The surface this antibody covered on its target, a bacterial DUF1824 family protein, was a stretch of strands and neighbouring loops, with aromatic and aliphatic side chains set among acidic ones. All structures and binding outcomes here came from computation, and none was measured.

Target sequence: MTETIATRPLSEAERRLAQWMLEQGGPAASSFLEQLACAEATMWRCACGCASFDFKVTGQPVAPPGVGLLGDFMVDEGADSYGVFIYQSDGILSGVEVYGLGGDAPKTLPEPQQLRPLPLGVLG

Starting antibody: VH: EVQLVESGAEVKKPGSSVKVSCKASGGSYRNYSDSWVRQAPGQGLEWMGGISFSDGKTNYAQKFQGRVTITADRSTSTVYMELSGLRSEDTAVYYCARGPISDYFAANHLWGRGTLVTVSS VL: QSVLTQPPSASGTPGQRVTISCSGSSSNIGENYVYWYQQLPGTAPKLLIYRDNIRLSGVPDRFSGSKSGTSASLAISGLRSEDEADYYCATWDSITDTGVFGGGTKLTVL

Here is the predicted structure of the unmutated complex.
Amino acid sequence: MTETIATRPLSEAERRLAQWMLEQGGPAASSFLEQLACAEATMWRCACGCASFDFKVTGQPVAPPGVGLLGDFMVDEGADSYGVFIYQSDGILSGVEVYGLGGDAPKTLPEPQQLRPLPLGVLG
Amino acid sequence: EVQLVESGAEVKKPGSSVKVSCKASGGSYRNYSDSWVRQAPGQGLEWMGGISFSDGKTNYAQKFQGRVTITADRSTSTVYMELSGLRSEDTAVYYCARGPISDYFAANHLWGRGTLVTVSS
Amino acid sequence: QSVLTQPPSASGTPGQRVTISCSGSSSNIGENYVYWYQQLPGTAPKLLIYRDNIRLSGVPDRFSGSKSGTSASLAISGLRSEDEADYYCATWDSITDTGVFGGGTKLTVL
């Protein structure tokens, strides 16, 4: 027995942030904009309640385990700093991760203007 | 709050092996890297190796290449470090540490309490 | 020998400012972020400074990090007795594909 993974539409905030992050990357990151146009979110929610989410790209399998960074960013406003990255695996757009740096991961996504890009060239 | 729980202290003879476990308790984000860092009595921190939890890829310091093996069990959220061919200079506290995968193995915001391994004849 | 060079000790009196240096190379500090750890006696290390200059939650404003070229610095202003600890810099080395630590600096508050 095989079940189709349940999905939901990306929220406006999720789509806006993902698009912005991919646009900030080089040609490798920008090539994933076509997948974003056909993407929904999975129903997965982090047990911590944070704003991280997984993509499901229409016509593609669920991305396998692994983190190929497409964009790496941080937010250092307010009392706590946190990180945000967007990633792929095996050429399939996989997710957006938010994580705390000493504090809890945020429960809402940042606006694109809050993100400070971090260089990817060292990782490739 | 996530905590890293290491297995208990060990006393070992030269030439044997030790396997230390490290398990996260509580909720956690999924995309992280784990490092093993040791500290001999009165000495500094020494990075031994690490594993990307998402895909299982490992990196080892040259000093430990061939003697250290780091593995992960995703079903139990447990990472293991095995060090073989133990010598007296391997007596140290062995820490597991965890950080976001985006910072390689250098940014560890979570640490275990450490596991003392004593190698004596 | 540590890949990253730190002074083995540093000292100051309460209220003073001290700095701890960390020297590396182009393959580590020169192209990768630097992280700073505090280790209080008998405890595991604690990450203080993330990606060169970002304080983590709960880290007082008197701690600051900076980087220039292949060197990094941790500054502690308004020194307090509870700052007495060992301090380590850390980074990634892109040639060896390993994490690396400095040798550590023992800070004494007189």
């Amino acid at each position: 027995m095989t079940e189709t993974i349940a999905t939901r539409p990306l929220s406006e905030a999720e789509r806006r942030l993902a698009q912005w992050m991919l646009e900030q990357g080089g040609p490798a990151a920008s090539s994933f904009l076509e997948q974003l146009a056909c993407a929904e979110a999975t129903m997965w929610r982090c047990a911590c309640g944070c704003a991280s989410f997984d993509f499901k790209v229409t016509g593609q399998p669920v991305a396998p385990p692994g983190v190929g960074l497409l964009g790496d960013f941080m937010v250092d406003e307010g009392a706590d700093s946190y990180g945000v990255f967007i990633y792929q695996s095996d050429g399939i757009l996989s997710g957006v991760e938010v994580y705390g740096l000493g504090g809890d991961a945020p429960k809402t996504l940042p606006e694109p203007q809050q993100l400070r890009p971090l260089p990817l060239g060292v990782l490739g | 709050e996530v905590q890293l729980v290491e297995s208990g202290a060990e006393v070992k003879k030269p030439g044997s092996s030790v396997k230390v476990s490290c398990k996260a308790s509580g909720g956690s984000y999924r995309n992280y890297s784990d490092s093993w860092v040791r500290q001999a009595p009165g000495q500094g921190l020494e990075w031994m190796g690490g594993i990307s939890f998402s895909d299982g890829k490992t990196n080892y310091a040259q000093k430990f290449q061939g003697r250290v093996t780091i593995t992960a069990d995703r079903s139990t959220s447990t990472v293991y470090m095995e060090l073989s061919g133990l010598r007296s200079e391997d007596t140290a506290v062995y820490y597991c540490a965890r950080g976001p995968i985006s910072d390689y193995f250098a940014a560890n915001h979570l640490w275990g309490r450490g596991t003392l391994v004593t190698v004596s004849s | 020998q540590s890949v990253l060079t730190q002074p083995p000790s540093a000292s100051g009196t309460p209220g003073q400012r001290v700095t701890i240096s960390c020297s590396g190379s182009s393959s580590n500090i020169g192209e990768n972020y630097v992280y700073w750890y505090q280790q209080l006696p008998g405890t595991a290390p604690k990450l203080l400074i993330y990606r060169d200059n970002i304080r983590l939650s709960g880290v007082p404003d008197r701690f600051s990090g900076s980087k220039s070229g292949t060197s990094a610095s941790l500054a502690i202003s308004g020194l307090r007795s509870e700052d007495e600890a060992d301090y380590y810099c850390a980074t990634w080395d892109s040639i060896t594909d390993t994490g690396v630590f400095g040798g550590g600096t023992k800070l004494t508050v007189l």

HC and LC mark the antibody's heavy and light chains, each numbered sequentially. Residues without a chain label belong to the target.

## Variant 1: HC 101, LC 56

HC Ile101Val/LC Leu56Ala shortened two side chains that had rested against Val67 and Leu101, respectively. With this pair, predicted binding improved, giving a new lead. The valine still met Val67, while the alanine only grazed Leu101. The LC CDR2 loop gained hydrogen bonds to Ser81 and the Leu101 backbone, so less bulk may have let it settle closer.

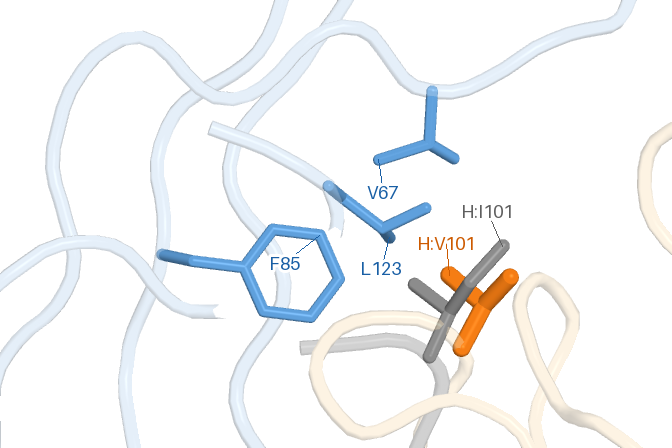
HC Ile101Val near Val67, Phe85 and Leu123, with the old side chain gray, the new one orange and target residues blue. Here and below, any dashes link polar atoms that lie close in one sampled model; the discussion ignores those that don't recur across predictions.

## Variant 2: HC 28 and 102, LC 57

HC Ser28Phe/HC Ser102Asp/LC Ser57Asp replaced three serines: one brushing Cys46, one against Leu69 and Phe85, and one beside Asp80, hydrogen-bonded to Ser81 and Leu101. The prediction was sharply weaker binding. No reliable pose emerged, though placing carboxylates beside a hydrophobic patch and an acidic loop could have been costly.

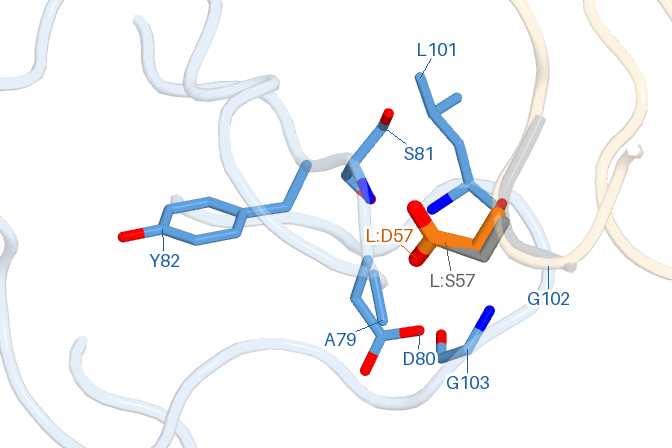
LC Ser57Asp, laid onto the earlier design's pose, near Asp80, Ser81 and Leu101.

## Variant 3: HC 32, 102 and 104

In HC Tyr32Arg/HC Ser102Pro/HC Tyr104Asp, the first tyrosine had lacked a steady partner, the serine had touched Leu69 and Phe85, and the second tyrosine had met Leu123. Modelled binding appeared enhanced, and all three were carried forward. The arginine formed a salt bridge with Glu97, the proline met Val67 and the aspartate met Val122. The charge pair may have helped, but was not tested alone.

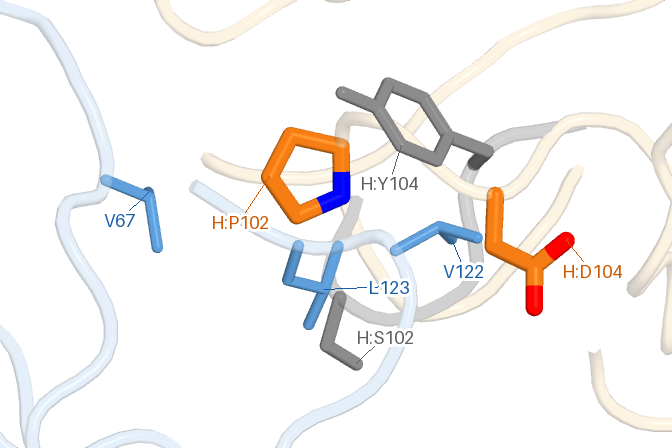
HC Ser102Pro/HC Tyr104Asp near Val67, Val122 and Leu123, with the old binder laid onto the new pose.

## Variant 4: HC 30 and 100, LC 92

Before HC Arg30Asn/HC Pro100Leu/LC Trp92Tyr, the arginine lay against Trp44 and bridged Asp54 and Glu97, the proline touched Tyr99, and the tryptophan had no regular contact. Next to the current lead, this variant was predicted to bind far worse. The leucine kept Tyr99 and the tyrosine reached Leu123, but the asparagine held nothing. Losing two salt bridges was the likeliest cost.

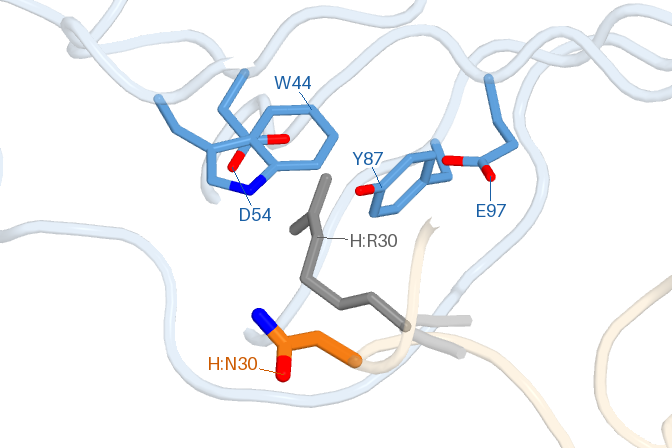
HC Arg30Asn near Trp44, Asp54 and Glu97.

## Variant 5: LC 50 and 57

LC Tyr50Gln/LC Ser57Asp removed a framework tyrosine that touched Met74, Tyr99 and Leu101 and hydrogen-bonded to Tyr99, plus a serine whose backbone paired with Leu101. With both replacements, computed binding weakened greatly. The glutamine retained only Leu101, and the aspartate sat near Asp80. Lost packing and charge repulsion probably both mattered.

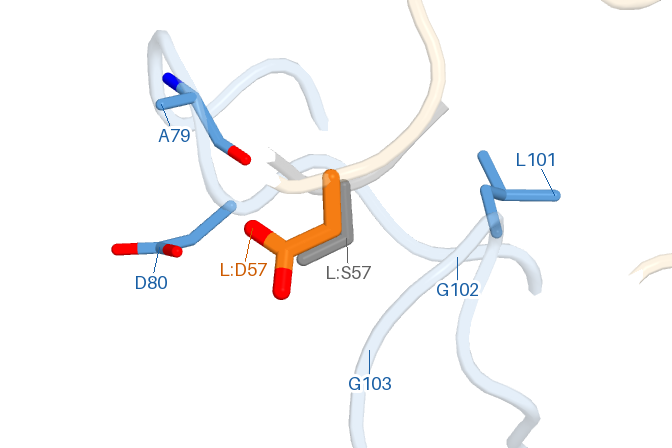
LC Ser57Asp near Asp80, Leu101 and Gly102.

## Variant 6: HC 32 and 104

HC Arg32Tyr/HC Asp104Arg exchanged the arginine paired with Glu97 and the aspartate touching Val122. The prediction was flat, so the current lead stayed. The tyrosine found no partner, and the new arginine skimmed Leu123 and Gly124. Both salt bridges to Glu97 vanished, but HC CDR3 made fresh contacts with Leu69 and Phe85, perhaps compensating.

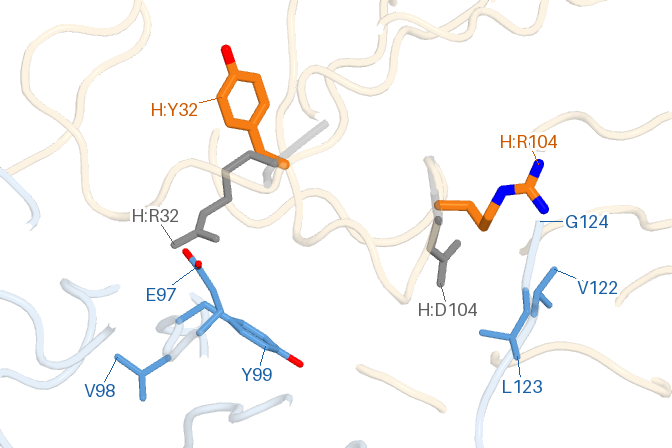
HC Arg32Tyr/HC Asp104Arg near Glu97, Val122, Leu123 and Gly124.

## Variant 7: HC 27, LC 56

HC Gly27Phe/LC Ala56Tyr put rings in place of a glycine grazing Cys48 and an alanine that by now rested on Leu101. In their presence, modelled binding appeared greatly diminished. The phenylalanine pressed against Cys48, and the tyrosine kept Leu101 and hydrogen-bonded to the Gly102 backbone. These gains did not explain the drop, although HC His109 lost Leu101, possibly through crowding.

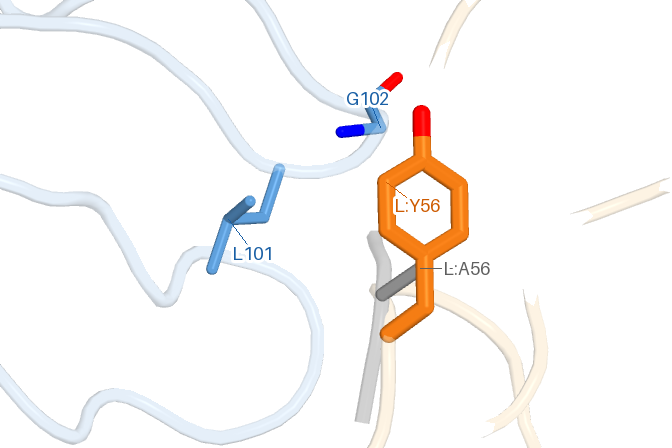
LC Ala56Tyr near Leu101 and Gly102.

## Variant 8: HC 103 and 109, LC 31

For HC Asp103Asn/HC His109Asp/LC Glu31Asp, the original aspartate had brushed Leu123 and Gly124, the histidine had touched Leu101 and Gly102, and the glutamate had no stable contact. This variant was predicted to bind better and became the current lead. HC Asp109 kept Leu101, while the other two stayed peripheral. New hydrogen bonds, from HC Arg32 to the Val98 backbone and from the LC Gly58 backbone to Asp80, suggested an indirect improvement in fit.

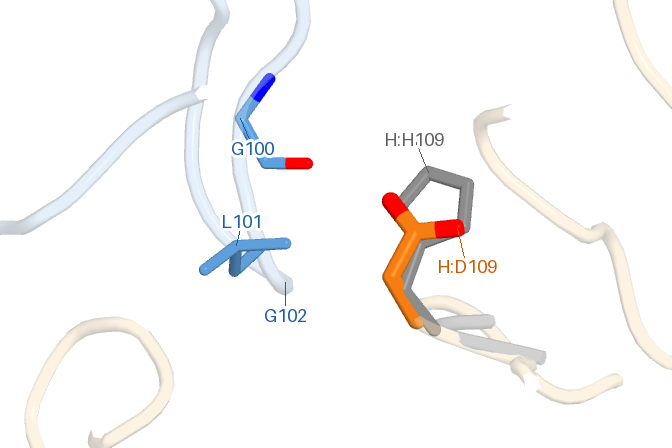
HC His109Asp near Gly100, Leu101 and Gly102.

## Variant 9: HC 30, 102 and 110

HC Arg30Glu/HC Pro102Val/HC Leu110Phe changed the arginine bridging Asp54 and Glu97, the proline on Val67 and an unengaged leucine. With these, predicted binding weakened. The valine kept Val67 and the phenylalanine reached Gly102, but the glutamate lost the arginine's contacts, as might be expected of an acid facing acids.

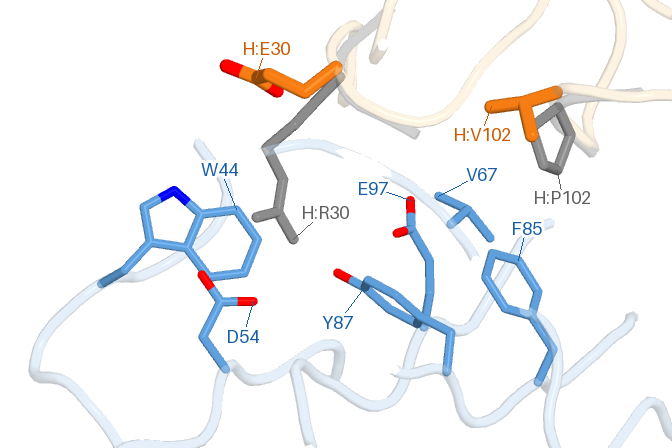
HC Arg30Glu/HC Pro102Val near Trp44, Asp54, Val67 and Glu97.

## Variant 10: HC 30 and 100, LC 57

HC Arg30Glu/HC Pro100Arg/LC Ser57Leu altered the same arginine, the proline on Tyr99 and the serine now hydrogen-bonded to Asp80. Computed binding was down steeply. The pose shifted, the glutamate again went unpaired, and the new arginine scarcely reached Tyr99. The leucine kept the backbone pairing with Leu101 but had no hydroxyl for Asp80. Weakening three sites together probably unseated the antibody.

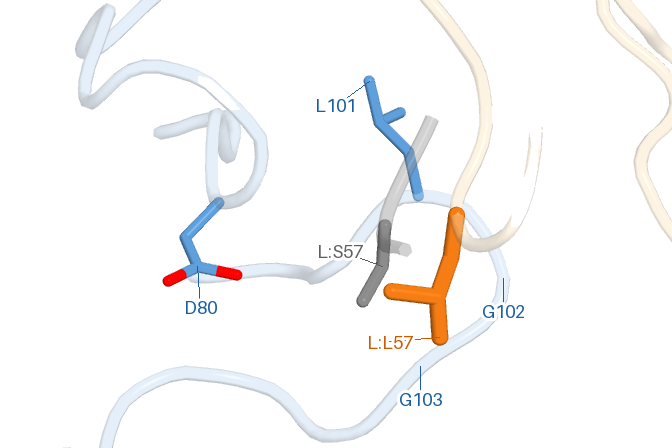
LC Ser57Leu near Asp80, Leu101, Gly102 and Gly103.

## Variant 11: HC 54 and 102, LC 51

HC Ser54Asn/HC Pro102Val/LC Arg51Glu replaced a serine skimming Gly66, the proline on Val67, and an arginine that bridged Asp72, hydrogen-bonded to Tyr99 and touched Leu118. Modelled binding appeared much diminished. The asparagine remained marginal, and the valine moved to Leu69 and Phe85. The glutamate faced Asp72, likely turning attraction into repulsion.

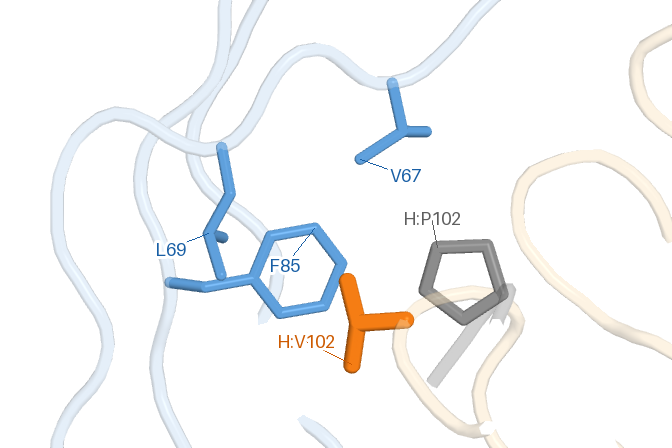
HC Pro102Val near Val67, Leu69 and Phe85.

## Variant 12: HC 100 and 102, LC 55

HC Pro100Thr/HC Pro102Tyr/LC Arg55Met removed the prolines on Tyr99 and Val67 and an arginine brushing Ser81 and Leu101. Against the current lead, this variant was predicted to bind worse. Both HC positions kept their partners, and the methionine reached Gly78 and Ala79. However, the hydrogen bonds to Asp80 and Val98 disappeared, perhaps because the loops sat differently.

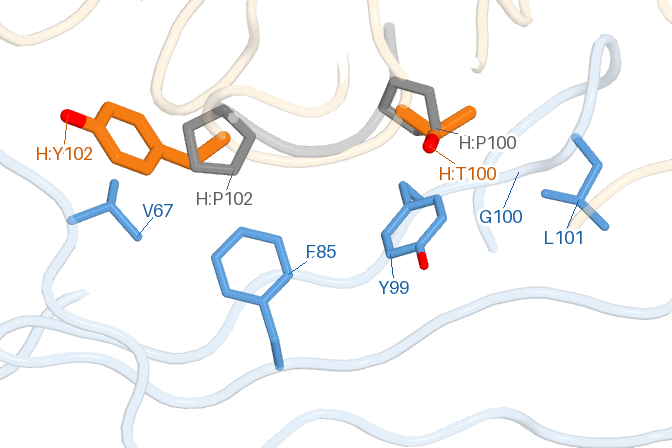
HC Pro100Thr/HC Pro102Tyr near Val67, Phe85 and Tyr99.

## Variant 13: LC 32, 50 and 55

LC Asn32Arg/LC Tyr50Arg/LC Arg55Ser changed the tyrosine spanning Met74, Tyr99 and Leu101, along with residues lightly touching Val122 and Ser81. With this trio, predicted binding fell sharply. LC Arg32 stayed marginal, the serine lost contact, and LC Arg50 held only Leu101. Like glutamine earlier, arginine seemed a poor substitute for a ring on this largely hydrophobic patch.

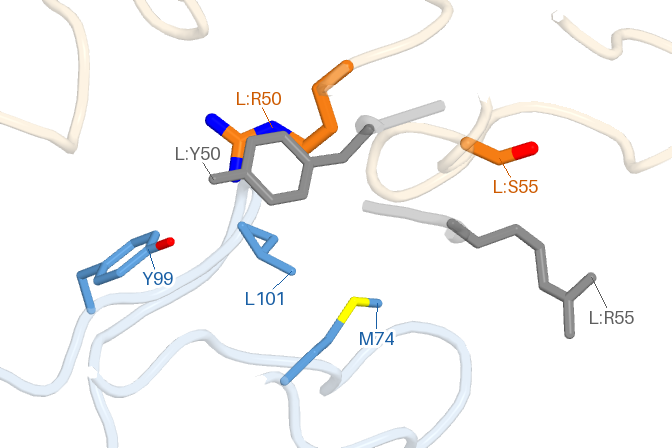
LC Tyr50Arg/LC Arg55Ser near Met74, Tyr99 and Leu101.

## Variant 14: HC 102, LC 51 and 56

HC Pro102Glu/LC Arg51Lys/LC Ala56Leu replaced the proline on Val67, the arginine linking Asp72 and Tyr99, and the alanine on Leu101. The forecast for binding was down. The glutamate and leucine kept their partners, and the lysine preserved the salt bridge but not the Tyr99 hydrogen bond. Arginine's branched tip may have been better able to serve both.

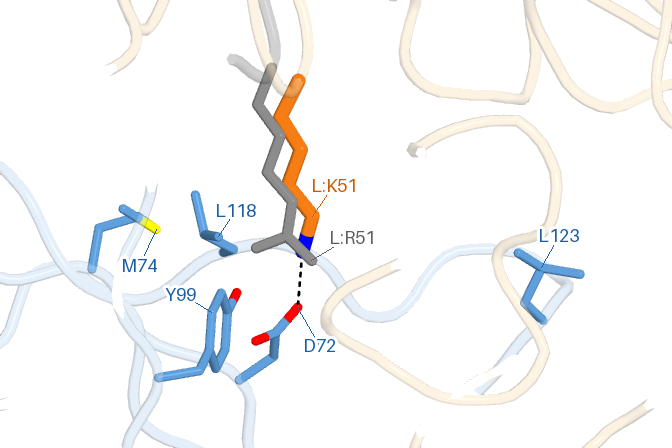
LC Arg51Lys near Asp72, Tyr99 and Leu118.

## Variant 15: HC 32, LC 51 and 54

HC Arg32Thr/LC Arg51Gly/LC Ile54Val shortened the arginines paired with Glu97 and Asp72, plus an isoleucine on Met74. Modelled binding appeared greatly reduced. The valine still touched Met74, but neither threonine nor glycine held the target, pointing to the vacated charged sites as the probable cause.

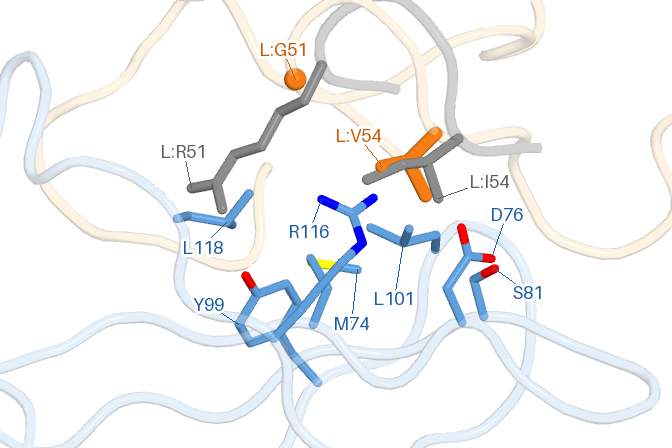
LC Ile54Val/LC Arg51Gly near Met74, Tyr99 and Leu118.

## Variant 16: HC 26, LC 31 and 50

HC Gly26Phe/LC Asp31Ser/LC Tyr50Arg altered a glycine grazing Ala47 and Cys48, an aspartate grazing Val122, and the framework tyrosine on Met74, Tyr99 and Leu101. It was predicted to bind far worse than the current lead. The phenylalanine found no partner and the serine stayed peripheral. The arginine again lost Met74 and Tyr99, reinforcing the case for tyrosine.

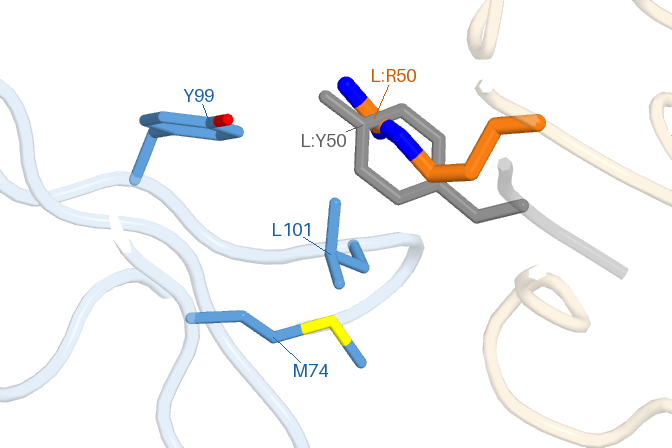
LC Tyr50Arg near Met74, Tyr99 and Leu101.

## Variant 17: HC 32 and 109, LC 54

HC Arg32Ser/HC Asp109Glu/LC Ile54Leu replaced residues contacting Glu97 and Val98, Leu101, and Met74, respectively. With these, computed binding weakened. The leucine kept Met74, and the glutamate traded Leu101 for a hydrogen bond to the Gly102 backbone. The serine made no lasting contact, a loss that may have gone uncompensated here.

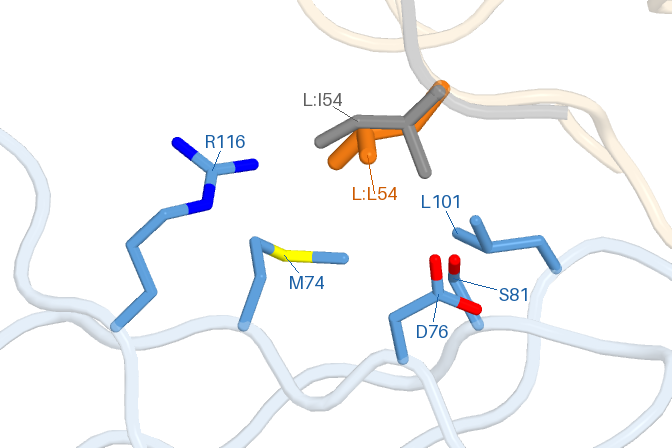
LC Ile54Leu near Met74, Asp76 and Leu101.

## What this target wants

The best design was variant 8, which also carried the replacements from variants 1 and 3. It had a confidently modelled interface and was predicted to bind far better than the starting antibody.

Final antibody: VH: EVQLVESGAEVKKPGSSVKVSCKASGGSYRNRSDSWVRQAPGQGLEWMGGISFSDGKTNYAQKFQGRVTITADRSTSTVYMELSGLRSEDTAVYYCARGPVPNDFAANDLWGRGTLVTVSS VL: QSVLTQPPSASGTPGQRVTISCSGSSSNIGDNYVYWYQQLPGTAPKLLIYRDNIRASGVPDRFSGSKSGTSASLAISGLRSEDEADYYCATWDSITDTGVFGGGTKLTVL

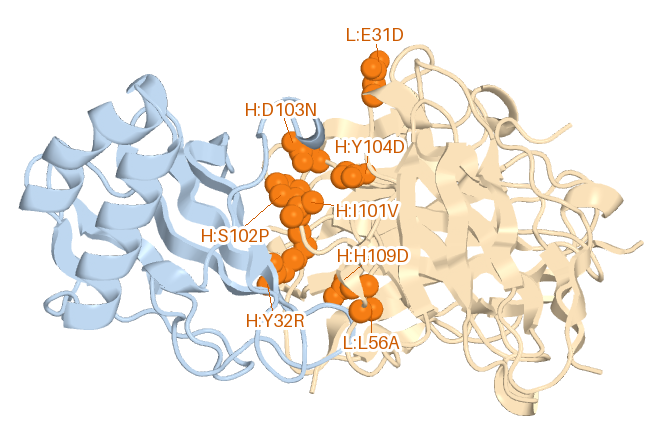
The whole final complex, with the target pale blue, the binder pale orange and side chains that differ from the start as orange spheres.

Replacements always came in groups, so these preferences are inferences. The predictions favored arginine at HC 30, facing Asp54 and Glu97, and at LC 51, facing Asp72 and Tyr99. Arginine at HC 32 also suited Glu97, though one variant lost it without a predicted penalty. HC Asn31, never varied, hydrogen-bonded to Tyr87 and Glu97.

On the hydrophobic surface, the predictions favored tyrosine at LC 50 across Met74, Tyr99 and Leu101, and a compact Pro-Val-Pro at HC 100–102 against Tyr99, Phe85 and Val67. Near Leu101 and Asp80, they favored small residues: alanine at LC 56 and serine at LC 57.

They argued against acids at HC 30, LC 51 or LC 57, where the target already carries negative charge, against giving up the LC 50 ring, and against adding aromatic bulk at HC 26–28 or LC 56.